User: My target is ribosomal protein L23 from Hamiltosporidium: MSKNVLKNEIFDTSKKIYTKKNNKKFYKRVVPRSVDAPASEIIRYGLNNENAAKSMEKNNTMIFICDNRATKPQIKKAVEELYGTSVSKVRTLNTIQGAKKAYVRMVEPGEALRVASKAGIME
My starting nanobody is: QVQLQESGGGLVEAGGSLRLSCLGSGLTSSLDDEGWFRQAPGKEREFVASIIFRNGRTNYADSVKGRFTISRDNAKNTVYLQMSSLKPEDTAVYYCAGGYLLFFNVWGQGTQVTVSS

Modelled complex:
């Protein structure tokens, strides 16, 4: 629940009413997804193709397809929570299909392969 | 070990609804998540939706949000994709996929969905 700007609680009639105290007029997007989104909304799936396997072996880096609005800190947190590991660096790029590809490097040597094995994709 | 079989595809008019099913058999306890992907002729396979079994959380591609719903019946080892407000651009072969930690390594053979105008 977020209280919105105007007094009342907040709004709104033309369908933009939210709860009466919770915001109207503001289209439901006043709270950026990037701040409070759970890990399952950040990460859509992990890649397990040949390039991803090479990245895990050579660069201790896993590749994920994420929500296009996900930020690097959100991706780091989501991967750490979901896989029980520590992340040292996240690099991202946007794909043509409106998703975000994330290259996530793990802190501990060999950790990308360990997570992949736990997920059943390295055997 | 684990096999997935899609069903429920078919021909439907634009604006209509269809429910796809994905039945798991074999060592299904090894799966913690399932997803739906689709592939139209001449295009790359694209993500549609996913569900994580242990917490019920879901994710959807932007193109289907609000129209498609993924759900699971644990007792039947079946995941459903309820599709509504279908559009011709939803025409594709739909694949279900199963995995663990959002890495999908088991795939069904696909079911055709055709949305006519």
């Amino acid at each position: 629940m977020s209280k919105n700007v105007l007094k009342n609680e907040i709004f709104d009639t033309s369908k933009k009413i939210y709860t009466k105290k919770n915001n109207k007029k503001f289209y439901k997007r006043v709270v950026p997804r990037s701040v409070d989104a759970p890990a399952s909304e950040i990460i859509r799936y992990g890649l397990n193709n040949e390039n991803a396997a090479k990245s895990m072996e050579k660069n201790n880096t896993m590749i994920f397809i994420c929500d296009n609005r996900a930020t690097k800190p959100q991706i780091k947190k989501a991967v750490e929570e979901l896989y029980g590991t520590s992340v040292s660096k996240v690099r991202t790029l946007n794909t043509i299909q409106g998703a975000k590809k994330a290259y996530v490097r793990m802190v501990e040597p060999g950790e990308a392969l360990r997570v992949a094995s736990k997920a059943g994709i390295m055997e | 070990q684990v096999q997935l079989q899609e069903s429920g595809g078919g021909l439907v008019e634009a604006g209509g609804s269809l429910r796809l099913s994905c039945l798991g058999s074999g060592l299904t306890s090894s799966l913690d998540d399932e997803g739906w992907f689709r592939q139209a002729p001449g295009k790359e396979r694209e993500f549609v939706a996913s569900i994580i079994f242990r917490n019920g959380r879901t994710n959807y591609a932007d193109s289907v949000k609000g129209r498609f719903t993924i759900s699971r019946d644990n007792a039947k080892n079946t995941v459903y994709l309820q599709m509504s407000s279908l559009k011709p651009e939803d025409t594709a072969v739909y694949y279900c996929a199963g995995g663990y930690l959002l890495f999908f390594n088991v795939w069904g053979q696909g079911t055709q969905v055709t949305v006519s105008s």
How does it sit?

Model: Its CDR3, residues 100 to 105 in sequential numbering, lies along the target strand containing Tyr45 and Gly46 and reaches the helices bearing Tyr83 and Ala119. Binder Phe37 and Phe47 rest against target Tyr45, CDR2 meets target Ser40, and binder Asp62 forms a salt bridge with target Arg44. All structures and outcomes here are computed, with no affinity measurements behind them.

User: What does Leu102Pro do?

Model: It is predicted to weaken binding greatly, and no reliable pose emerges. Binder Leu102 touches target Ile43 and Leu82 and hydrogen-bonds to target Gly46, backbone to backbone. Proline lacks an amide hydrogen and restricts the chain, which probably disrupts that pairing.

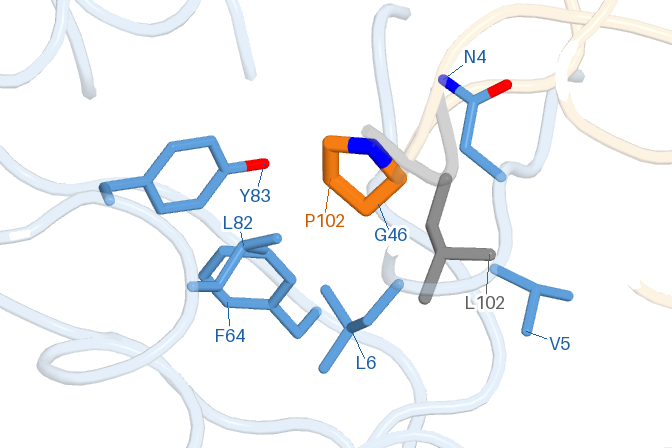
Leu102Pro with target Gly46, Phe64, Leu82 and Tyr83, showing the old side chain in gray, the new in orange and the target in blue. Throughout, dashed lines are the polar contacts of just the one model drawn; a bond that most other predictions lack is treated as absent in the text.

User: How about Tyr100Asn/Leu102Phe?

Model: Predicted affinity is about unchanged, so the starting design remains the baseline. Binder Tyr100 lies against target Lys118 and Ala119, whereas asparagine only grazes Ala119. Phe102 keeps the leucine's contacts and adds target Ala39 and Ser40, while binder Asp62 gains a salt bridge to target Arg69. Gains and losses may cancel.

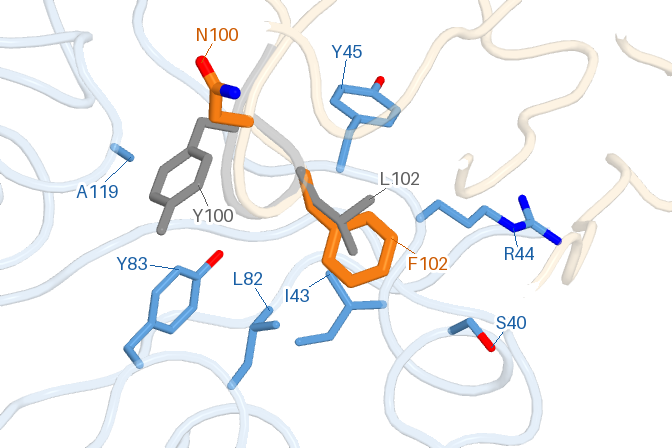
Tyr100Asn/Leu102Phe with target Ser40, Ile43, Leu82 and Ala119.

User: And Phe104Pro?

Model: This variant is inferior by the score. Binder Phe104 rests on target Tyr45, and its backbone hydrogen-bonds to target Asn48. Proline loses the bond and merely brushes that surface. The salt bridge from binder Asp62 to target Arg69 appears again, but apparently cannot compensate.

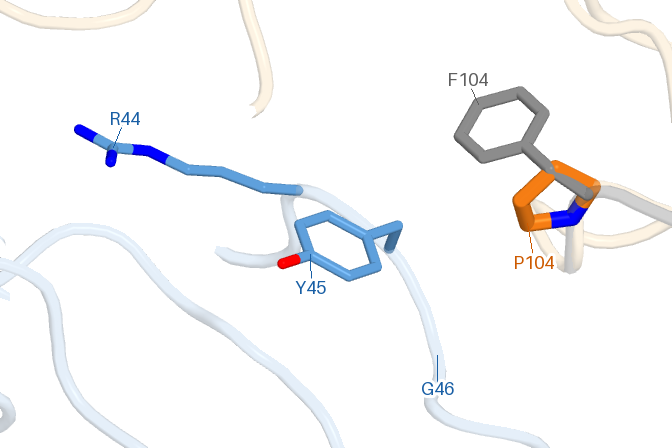
Phe104Pro with target Arg44, Tyr45 and Gly46.

User: What happens with Tyr100Asp/Phe104Tyr?

Model: Predicted affinity is much lower, with no dependable placement of the binder. Aspartate puts a charge where a ring meets target Lys118 and Ala119, and tyrosine adds a hydroxyl near target Tyr45. Either could be costly, and the pair does not separate them.

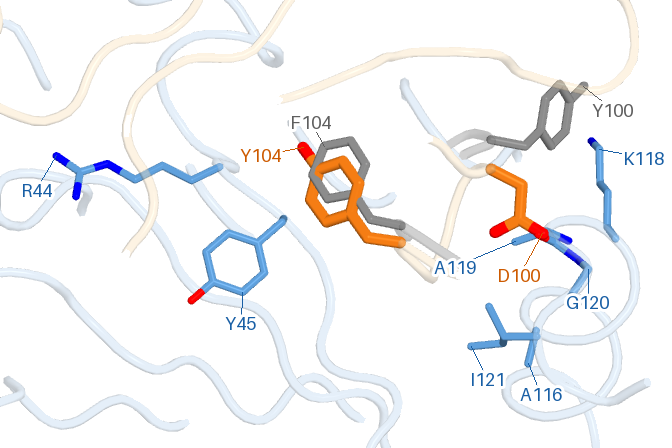
Tyr100Asp/Phe104Tyr laid onto the earlier pose, with target Tyr45, Lys118 and Ala119.

User: What about Leu101Pro/Phe104Val?

Model: The pair is expected to reduce affinity sharply, leaving the pose uncertain. Binder Leu101 touches target Tyr83, Lys118 and Ala119, with a backbone hydrogen bond to Tyr83. Proline may distort this arrangement, while valine offers target Tyr45 less surface than phenylalanine.

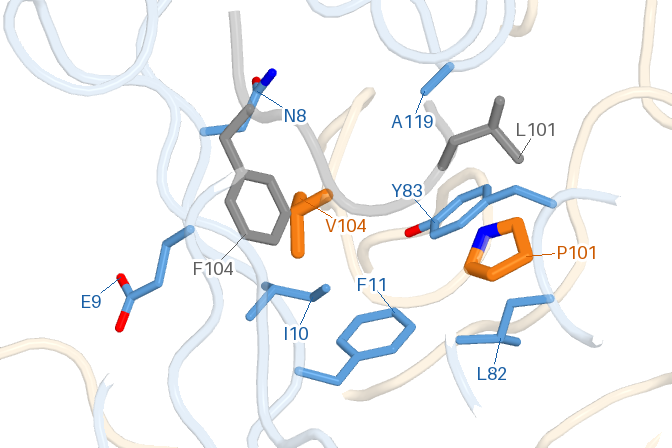
Leu101Pro/Phe104Val with target Leu82, Tyr83 and Ala119.

User: How does Tyr100Leu/Leu101Met fare?

Model: Predicted affinity is higher, and this becomes the baseline. Binder Leu100 touches target Ala119 but gives up Lys118. Met101 keeps the backbone bond to target Tyr83 and the contacts with Tyr83, Lys118 and Ala119. Flexible methionine may fit more comfortably, but no new contact explains the gain, and neither mutation can be credited alone.

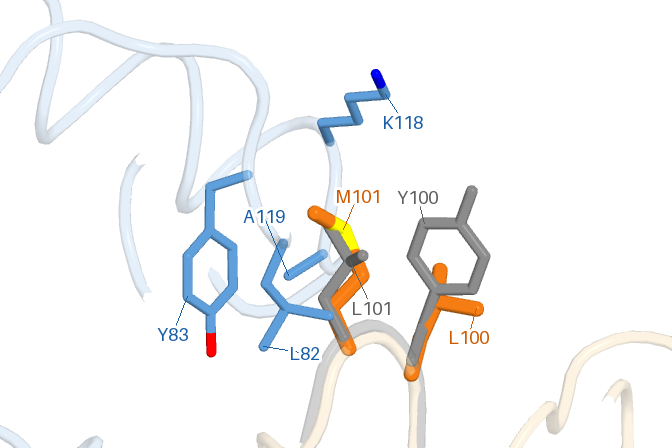
Tyr100Leu/Leu101Met with target Tyr83, Lys118 and Ala119.

User: From there, what does Leu100Phe/Phe103Leu do?

Model: It is far inferior by the score. Binder Phe103 nestles among target Gly46, Leu47, Met62, Phe64, Tyr83, Ala119 and Ile121, while leucine reaches only Gly46, Met62 and Ala119. Phe100 picks up target Lys118 as Met101 loses it, and binder Asn59 gains a bond to the backbone of target Glu41. Underfilling the hydrophobic pocket is the likeliest cost.

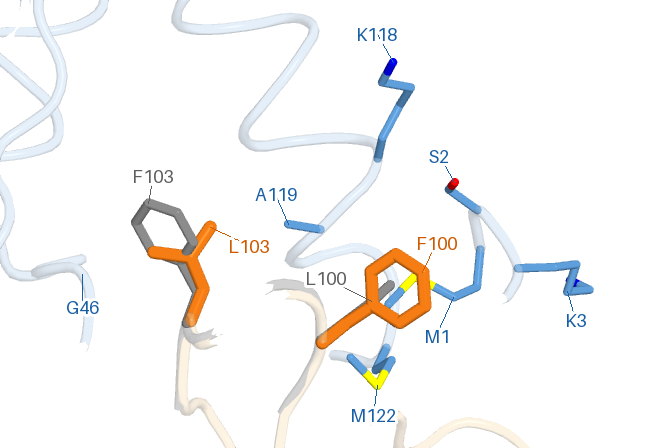
Leu100Phe/Phe103Leu, with the old binder laid onto the new pose, beside target Gly46, Lys118 and Ala119.

User: And Phe104Thr?

Model: This mutation is predicted to weaken binding severely, and no convincing pose remains. Small, polar threonine probably cannot replace the ring's contact with target Tyr45. Being a single change, it shows that position 104 matters in its own right.

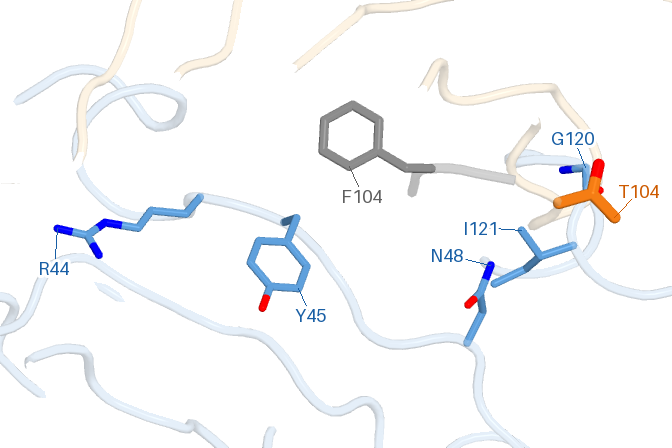
Phe104Thr laid onto the earlier pose, with target Arg44, Tyr45 and Asn48.

User: What comes of Met101Leu/Phe103Ser?

Model: Predicted affinity is far lower, and the binder has no trustworthy placement. Leucine at 101 is compatible with the starting pose, so suspicion falls on serine, which would leave the pocket around target Met62 and Phe64 largely empty.

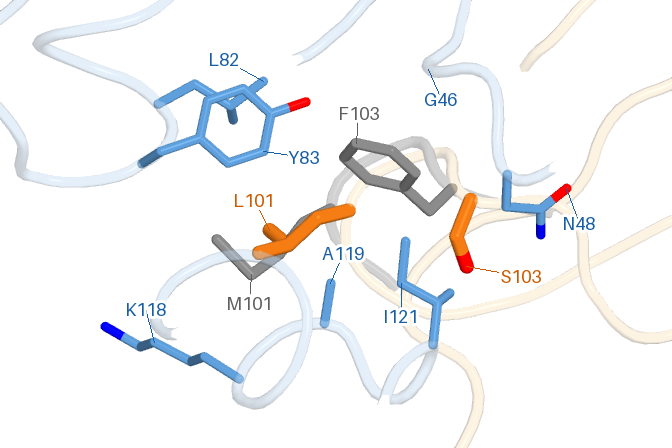
Met101Leu/Phe103Ser laid onto the earlier pose, with target Gly46, Tyr83, Ala119 and Ile121.

User: How about Leu102Tyr?

Model: It is roughly level by the score, so the baseline stays. In this baseline, the binder's Leu102 side chain touches only target Ile43. Tyrosine adds target Ala39, Ser40 and Leu82, hydrogen-bonds to the Ser40 backbone and preserves the Gly46 pairing. The extra contacts bring no clear predicted benefit.

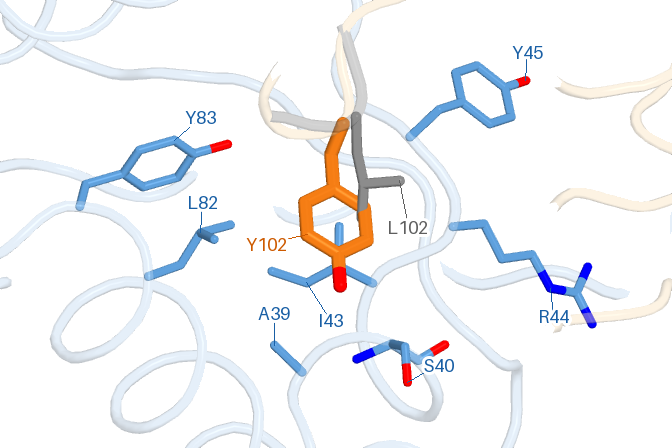
Leu102Tyr with target Ala39, Ser40, Ile43 and Leu82.

User: And Leu102Val/Phe104Leu?

Model: These are expected to reduce affinity greatly, with the pose left unresolved. Valine shortens the reach toward target Ile43, and leucine removes the ring against target Tyr45. The latter fits the earlier losses at 104, though either mutation may contribute.

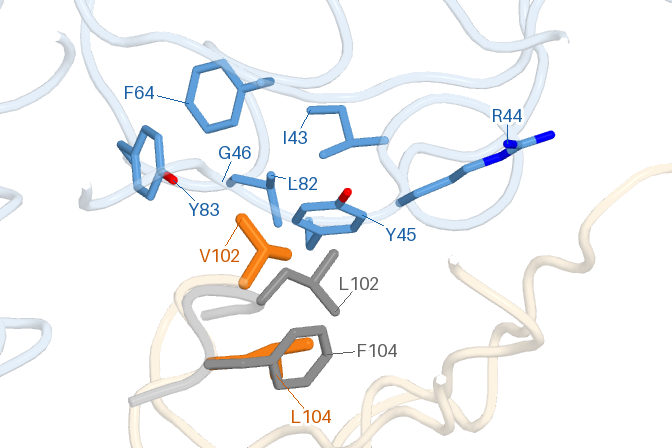
Leu102Val/Phe104Leu with target Ile43, Tyr45 and Gly46.

User: What does Leu102Phe do alone?

Model: Predicted affinity is lower. The ring keeps target Ile43 and the Gly46 backbone bond and adds Ala39, Ser40 and Leu82, so the contacts do not explain the loss. Unlike tyrosine, it offers no hydrogen bond to the nearby target backbone, which may matter. Its earlier neutral result involves different residues at binder positions 100 and 101.

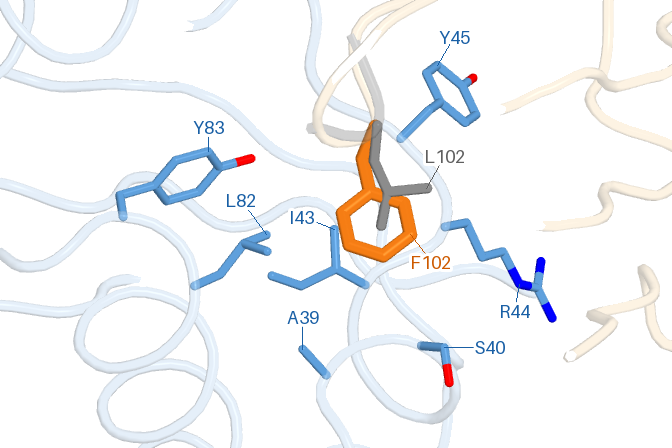
Leu102Phe with target Ala39, Ser40, Ile43 and Leu82.

User: What about Arg57Asn/Leu102His?

Model: The pair is predicted to strengthen binding and becomes the baseline. In CDR2, Asn57 trades arginine's contact with target Pro38 for a hydrogen bond to target Ser40. His102 touches target Ser40, Ile43 and Leu82, keeps the Gly46 pairing and hydrogen-bonds to the Ile43 backbone. Binder Asn59 also gains a bond to the backbone of target Glu41. Polar partners seem to suit this patch, though each mutation's share is unknown.

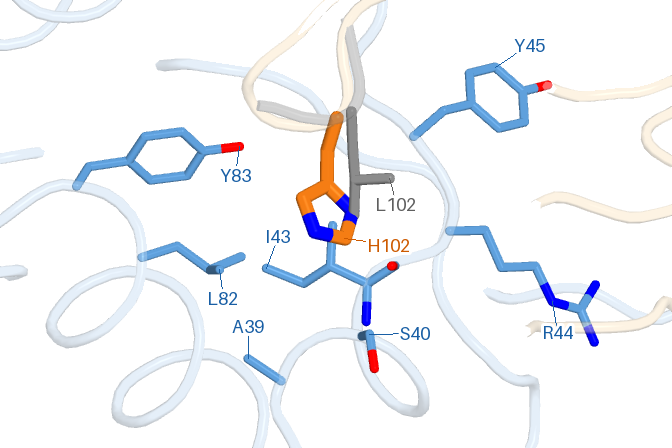
Leu102His with target Ser40, Ile43, Arg44 and Leu82.

User: How does Met101Val/Phe103Ser compare?

Model: It is much inferior by the score and yields no credible pose. Valine has less reach toward target Tyr83 and Lys118, and serine again removes the ring from the hydrophobic pocket. Both variants carrying Ser103 lose their pose, which implicates it without isolating it.

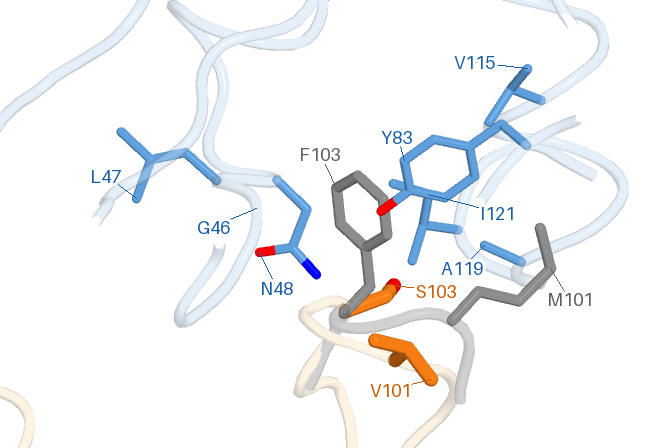
Met101Val/Phe103Ser laid onto the earlier pose, with target Leu47, Tyr83, Ala119 and Ile121.

User: And Phe104Tyr/Asn105Leu?

Model: This is expected to reduce affinity. Binder Tyr104 still lies against target Tyr45 but loses the backbone bond to target Asn48. Leu105 touches target Gly120 and Ile121 in place of asparagine's hydrogen bond to the Gly120 backbone. The added nonpolar contact probably does not repay the lost bonds.

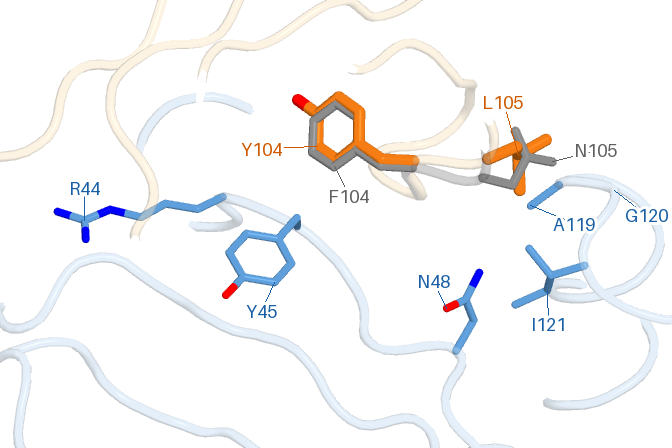
Phe104Tyr/Asn105Leu with target Tyr45, Asn48, Gly120 and Ile121.

User: What does Met101Phe do?

Model: It is predicted to weaken binding. Phenylalanine retains the backbone bond to target Tyr83 and the contacts with Tyr83, Lys118 and Ala119, while binder Asn105 gains target Ile121. No lost contact explains this, although a rigid ring may fit less easily than methionine.

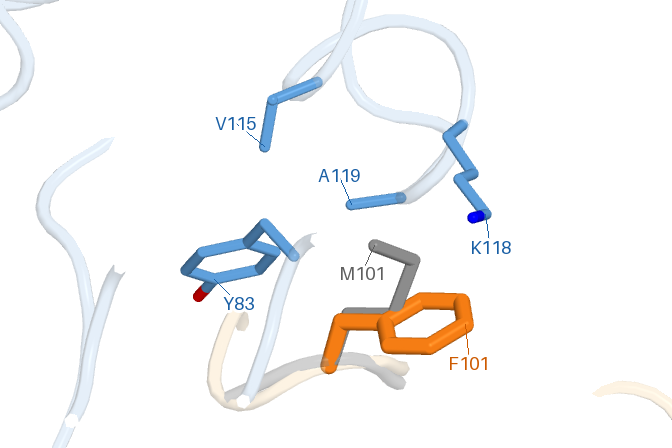
Met101Phe with target Tyr83, Val115, Lys118 and Ala119.

User: How about Arg54Ser?

Model: Predicted affinity is higher, making this the baseline. Neither arginine nor serine at this CDR2 position touches the target consistently, so contacts give no explanation. Removing a positive charge might help against a lysine- and arginine-rich target, but that is conjecture.

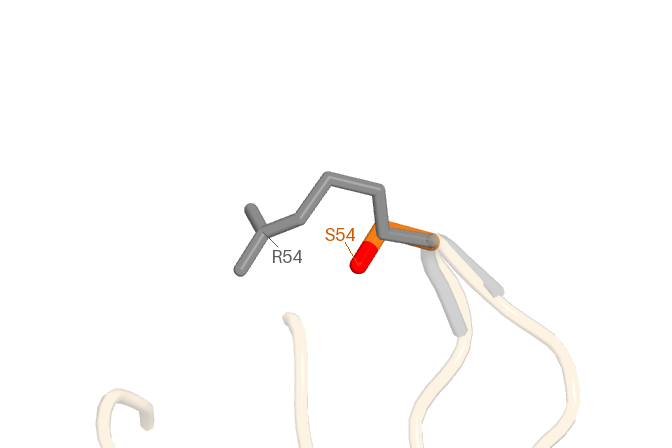
Arg54Ser, with no target residue close enough to be drawn.

User: Which design is best overall?

Model: The one carrying Arg54Ser/Arg57Asn/Tyr100Leu/Leu101Met/Leu102His, which is far superior to the start by the score and has a confidently modelled interface. Its sequence is: QVQLQESGGGLVEAGGSLRLSCLGSGLTSSLDDEGWFRQAPGKEREFVASIIFSNGNTNYADSVKGRFTISRDNAKNTVYLQMSSLKPEDTAVYYCAGGLMHFFNVWGQGTQVTVSS

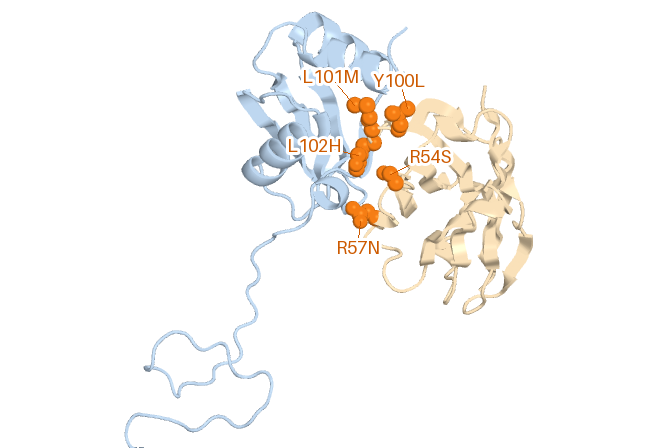
The final complex, with the target pale blue, the binder pale orange and side chains that differ from the start as orange spheres.

User: So what does this target want from a binder?

Model: The predictions favor a CDR3 anchored by Phe103, filling the pocket lined by target Leu47, Met62, Phe64, Tyr83 and Ile121, and by Phe104 against target Tyr45. Every variant replacing either has lower predicted affinity. They also favor keeping the backbone bonds from binder 101, 102 and 104 to target Tyr83, Gly46 and Asn48, and binder Asn105's bond to target Gly120.

Position 101 appears to suit a flexible hydrophobic side chain such as methionine, while position 100 has no steady contact in the final model. Near target Ser40 and Ile43, the favored combination is polar: His102, which in that model also bonds to the target Arg44 backbone, with Asn57 and Asn59. Serine is preferred over arginine at binder 54. Framework Phe37 and Phe47 cover target Tyr45, and binder Asp62 pairs with target Arg44 and Arg69, though no variant tests these positions.

The predictions disfavor proline in the hydrogen-bonded stretch of CDR3, smaller or more polar residues at 103 and 104, and phenylalanine at 101 or 102, where keeping or adding contacts does not deliver better predicted binding.